# Designing a helical minibinder for TusC

The binder covers a surface of TusC, a gammaproteobacterial sulfurtransferase complex subunit, where helices and strands present nonpolar side chains among scattered charges. Every structure and binding effect described here is computed, not measured.

Target sequence: MKTLTFLARQAPFGSSSAKACLDMVLASAVFEQQVNYVFMDDGVWQLVRGHAPEGIGAKNVMAALQALELYGVEHIYALEESLTERQLTQAHLQIPVRLCSRAELSALVQSSDVVTAL

Starting binder, 79 residues in three helices: SDSFLEDFLKNPEDARRARRNLLDIHSRYRRARRELEDVLEESDDPDERRRAKDEFDRKFARLYRRFSRVMADMERANQ

Changes always refer to binder residues, and each variant is built on the best design so far and compared with it.

## 1. H26K

Against the target, the H26K form is predicted to perform far worse. In helix 2, histidine hydrogen-bonds to the backbone of target D23 and lies against target L26 and A27. Lysine leaves the binder without a reliable placement, suggesting that a flexible, charged chain cannot replace the ring.

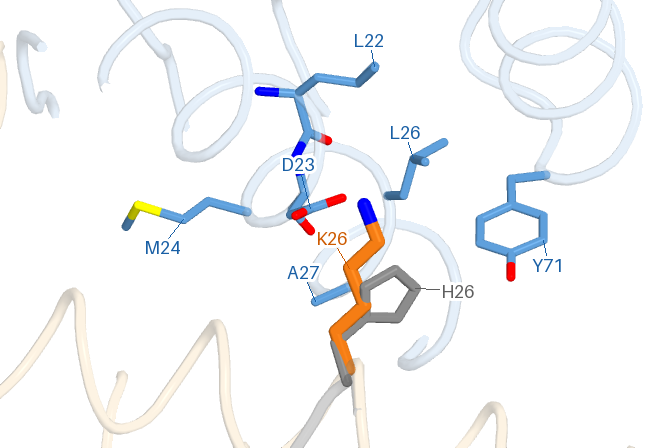
H26K overlaid on the earlier pose near target D23, L26 and A27, with the old side chain gray, the new orange and target residues blue. Each close-up shows one of several predicted models, with close polar atoms joined by dashes; the text counts only contacts that most of the models share.

## 2. P46E and M71L

With P46E and M71L, binding is likely to be better. Both lie in helix 3, where position 46 makes no lasting target contact. Leucine keeps methionine's contacts with target K2 and L4, and binder Y64 gains target E32. A less flexible side chain may help, though neither change is isolated. Both carry forward.

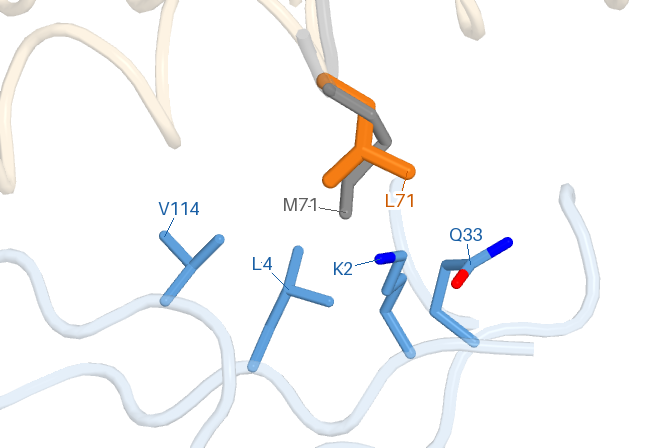
M71L beside target K2, L4 and V114.

## 3. D2N

Here D2N keeps predicted binding about steady. In the current model, neither side chain at this helix 1 position holds a target contact, so the charge seems to matter little. D2 stays.

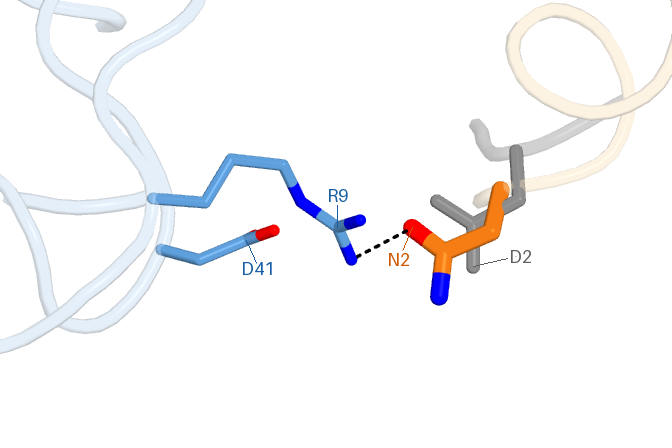
D2N near target R9 and D41.

## 4. F8L and E75I

The form with F8L and E75I performs far worse in prediction, with no dependable pose. F8, in helix 1, touches target V109 and V115; E75, in helix 3, touches target V114 and forms a salt bridge with target K2. Losing either the ring or the charge pair could be responsible.

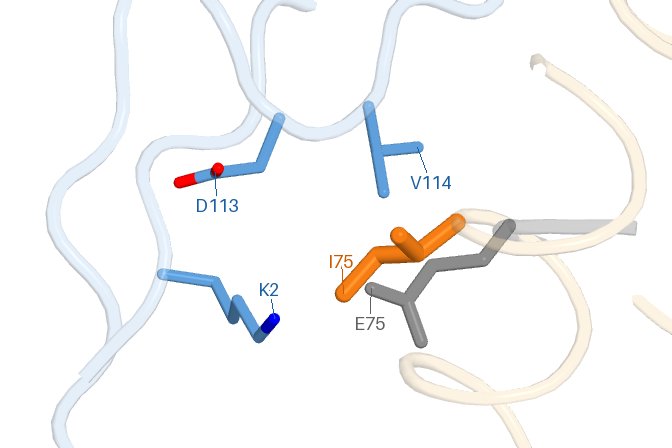
E75I overlaid on the earlier pose, near target K2, D113 and V114.

## 5. L22K and Y29D

If L22K and Y29D are made, binding is likely to be much poorer. In helix 2, L22 rests against target M24 and A27, and Y29 against target V30. The variant cannot be placed confidently, plausibly because both changes put charges against nonpolar surface.

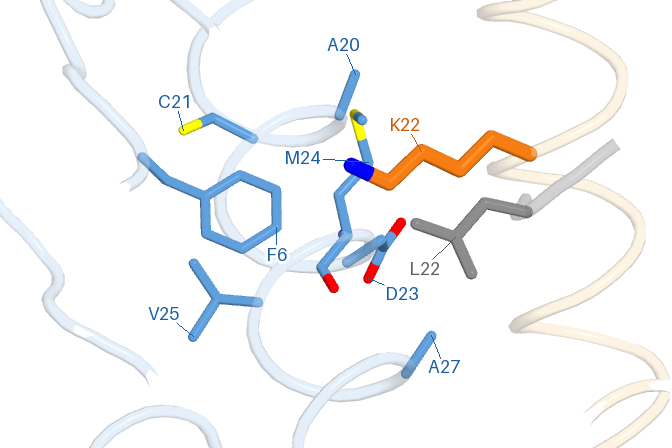
L22K overlaid on the earlier pose, near target M24 and A27.

## 6. F8L and L71V

Here F8L and L71V lower predicted binding. Leucine at 8 keeps target V115 but loses V109, while valine at 71 keeps target K2 but loses L4. Binder Y64 also loses target E32, and binder N78 its packing against target V114. The smaller side chains appear to lack reach.

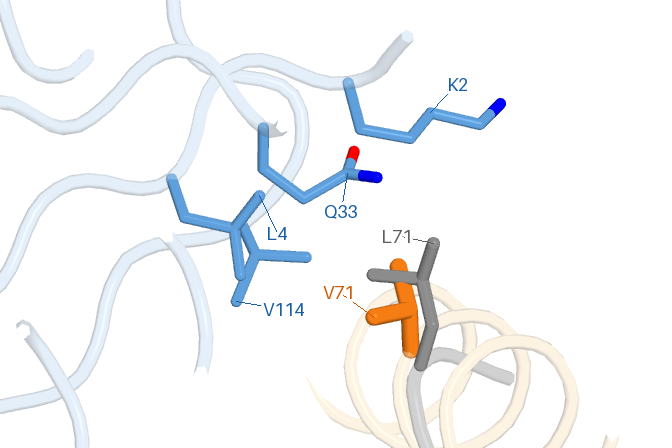
L71V beside target K2, L4 and V114.

## 7. L23A

The L23A form is expected to outperform the best design so far. In helix 2, leucine touches target A20 and D23; alanine touches only D23. Contacts shift elsewhere: binder F4 gains target Q110, and binder L5 trades target L7 for L105 and S106, while binder F8 and H26 lose target V109 and A27, respectively. Less bulk may let the binder settle differently. L23A carries forward.

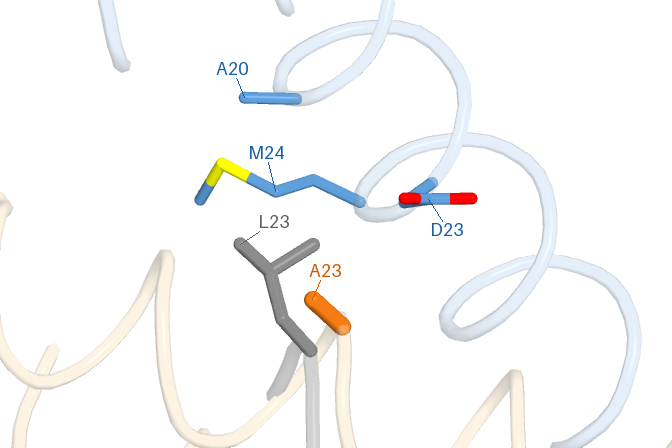
L23A beside target A20, D23 and M24.

## 8. R19V and F67Q

With R19V and F67Q, binding is likely to be far poorer, and no convincing pose emerges. R19, in helix 2, stretches across target A20, M24 and L118; F67, in helix 3, meets target S28, F31 and Q33. Valine is much shorter and glutamine is polar, so either could undo the packing.

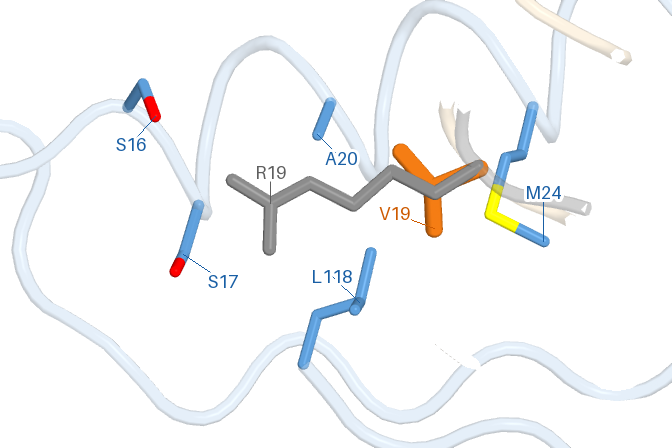
R19V near target A20, M24 and L118.

## 9. R19K and E75R

Here R19K and E75R sharply lower computed binding, leaving the placement uncertain. Lysine retains the charge at 19 but lacks arginine's broad tip. Arginine at 75 replaces the salt-bridge partner of target K2 with a like charge. Repulsion is a plausible cause, though the changes are not separated.

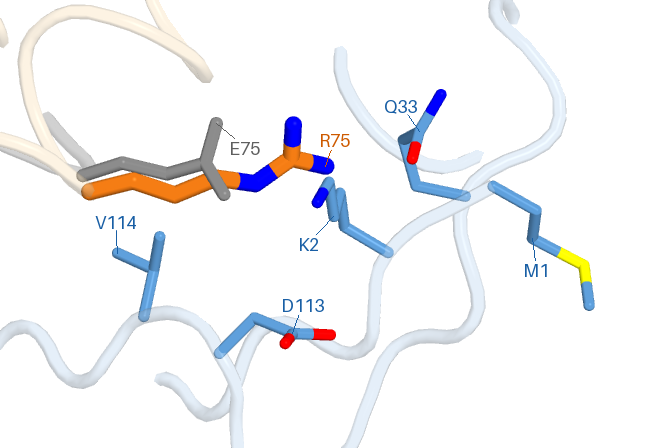
E75R overlaid on the earlier pose, near target K2, D113 and V114.

## 10. L5F and H26R

The form with L5F and H26R is predicted to perform far worse, and it docks differently. Position 5, in helix 1, leaves target R102, L105 and S106 for target A67 and L70. H26, which now hydrogen-bonds to target D23 and Y71 and touches target L26, gives way to an arginine bonded to the Y71 backbone. Either larger side chain may fit the original site badly.

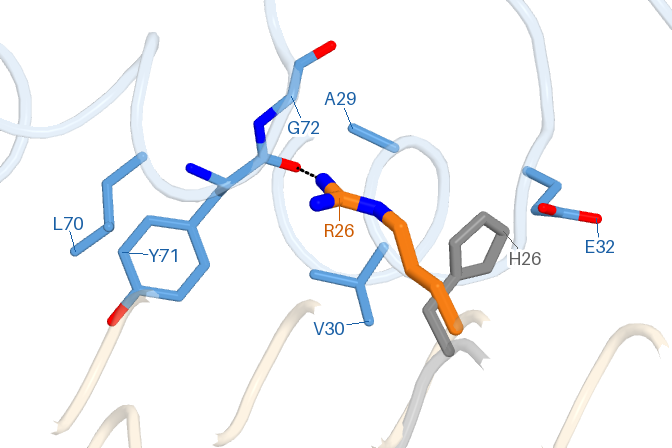
H26R near target V30, L70 and Y71, with the old binder overlaid on the new pose.

## 11. L71Y

If L71Y is made, binding is likely to be much poorer. Leucine fits against target K2 and L4, whereas tyrosine yields no trustworthy pose. This single change suggests that the site cannot accommodate a large ring with a polar tip.

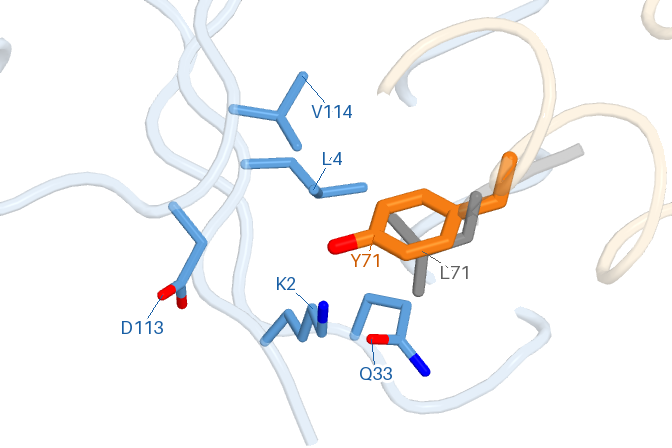
L71Y near target K2, L4 and V114.

## 12. I25L and N78V

Here I25L and N78V greatly reduce modelled binding, and the pose becomes unreliable. I25, in helix 2, touches target F31. N78, ending helix 3, touches target V114 and hydrogen-bonds to the backbone of target V115. Valine's side chain cannot make that bond, although leucine's different branching at 25 may also matter.

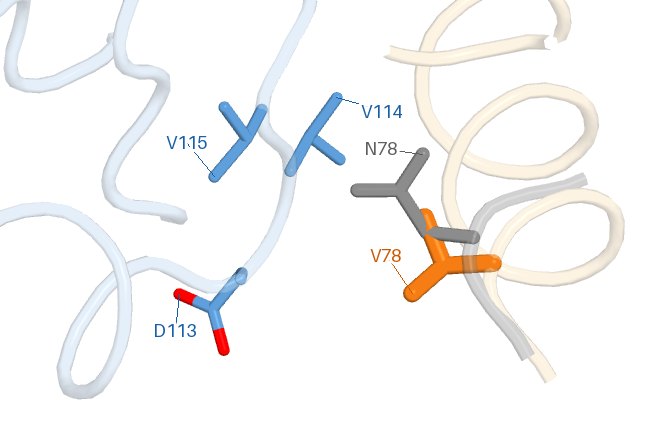
N78V overlaid on the earlier pose, near target V114 and V115.

## 13. E6A and H26R

The form with E6A and H26R performs far worse in prediction, adopting a different pose. E6, in helix 1, only grazes target R102, and alanine holds no contact. Arginine at 26 abandons target D23 and L26 for target V30 and the Y71 backbone. Since both H26R variants shift, arginine is the likelier cause.

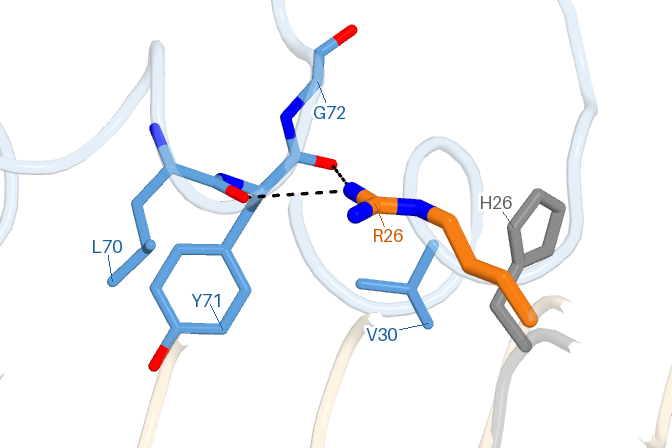
H26R near target V30, L70 and Y71, with the old binder overlaid on the new pose.

## 14. E13P and H26F

With E13P and H26F, binding is likely to be better. Loop position 13 has no lasting target contact before or after. Phenylalanine gives up histidine's hydrogen bonds but lies against target L26, A27, V30 and Y71. A nonpolar ring seems to suit this patch, though proline may contribute by stiffening the loop. Both changes carry forward.

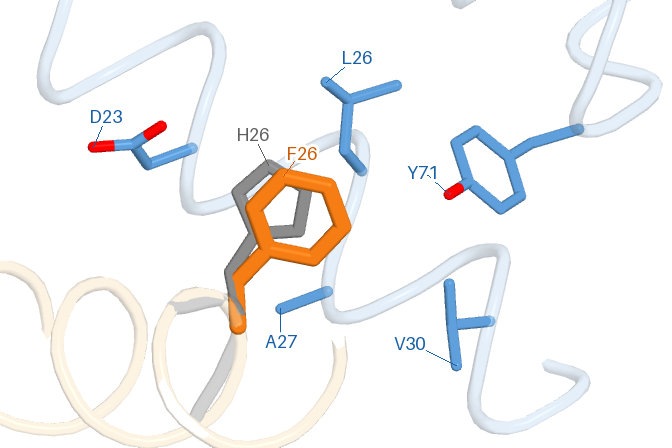
H26F among target L26, A27, V30 and Y71.

## 15. D2E and E75D

Here D2E and E75D leave predicted binding about level. Position 2 trades a backbone hydrogen bond with target S106 for contact with target R102 and A103. Aspartate at 75 keeps the salt bridge to target K2 and still touches target V114, suggesting that charge matters more than length. Neither change is kept.

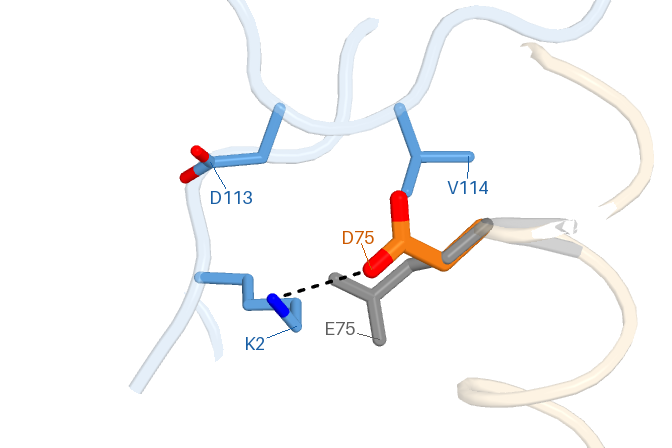
E75D beside target K2, D113 and V114.

## 16. F60M and Y64E

The form with F60M and Y64E is predicted to perform on a par with the best design so far. Both helix 3 positions still touch target F31, although glutamate loses tyrosine's hydrogen bonds to the F31 backbone and target E32. Those bonds appear dispensable in this pairing. Neither change is kept.

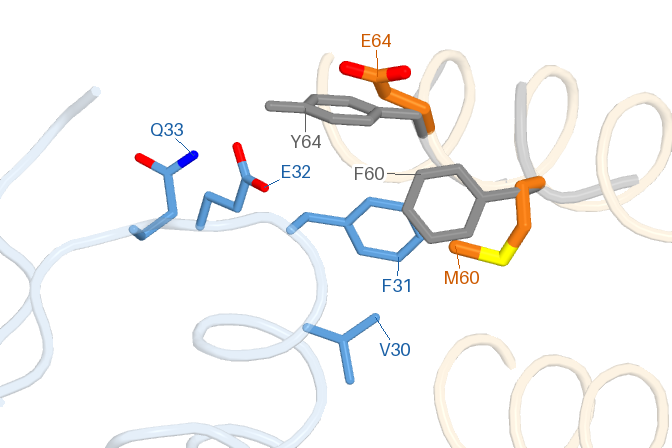
F60M and Y64E near target V30, F31 and E32.

## 17. L9E and F26A

If L9E and F26A are made, binding is likely to be far poorer. In helix 1, position 9 exchanges contact with target R9 for a salt bridge to target R102, while binder E6 loses its own bridge to R102. Alanine at 26 merely brushes target D23 and A27. Binder R30 and E75 also approach like charges, target K19 and D113. Losing the ring probably matters, but is not isolated.

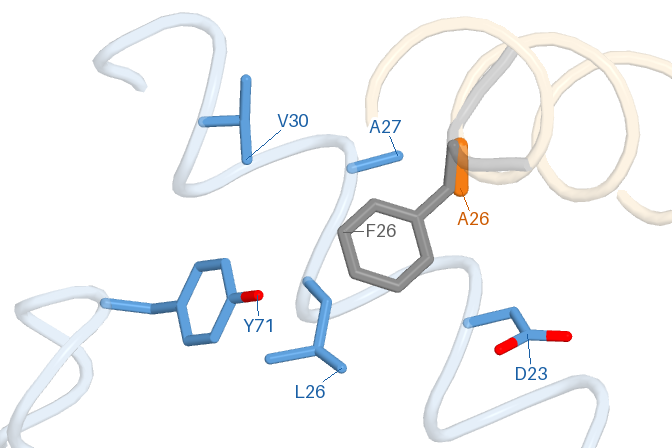
F26A near target L26, A27, V30 and Y71.

## What TusC asks of a binder

The best design is variant 14, carrying E13P, L23A, H26F, P46E and M71L, and it is predicted to bind far better than the start.

Final binder sequence: SDSFLEDFLKNPPDARRARRNLADIFSRYRRARRELEDVLEESDDEDERRRAKDEFDRKFARLYRRFSRVLADMERANQ

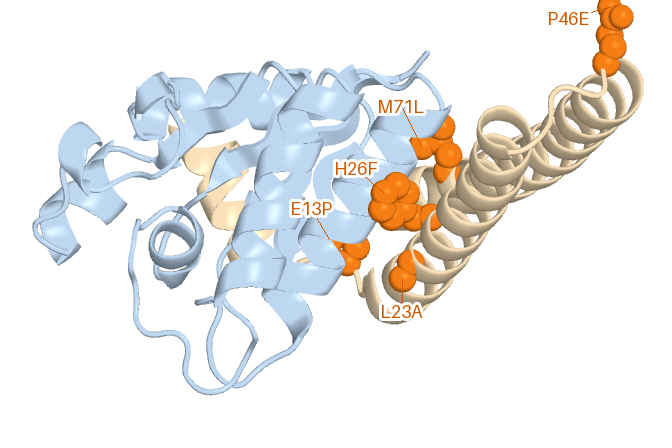
The final complex, with the target pale blue, the binder pale orange and side chains differing from the start as orange spheres.

The predictions favor nonpolar coverage of the target helix spanning M24 to F31, supplied by binder L22, I25, F26, Y29 and F67. Position 26 does best with a ring, and position 23 with a small side chain. Binder F4, L5 and F8 cover the patch around target L105, V109 and V115, while position 71 suits a medium-sized nonpolar residue against target K2 and L4.

Among polar contacts, the predictions favor an acid at 75 facing target K2, and retaining binder R19 and N78, which hydrogen-bond to target S16 and the V115 backbone. These preferences rest on paired changes and are less certain. Binder positions 2, 60 and 64 tolerate the substitutions tried.

The models argue against lysine or arginine at 26 and tyrosine at 71. More tentatively, they disfavor charges at 22 and 29, removing the acid at 75, and shrinking the side chains at 8, 26 or 71.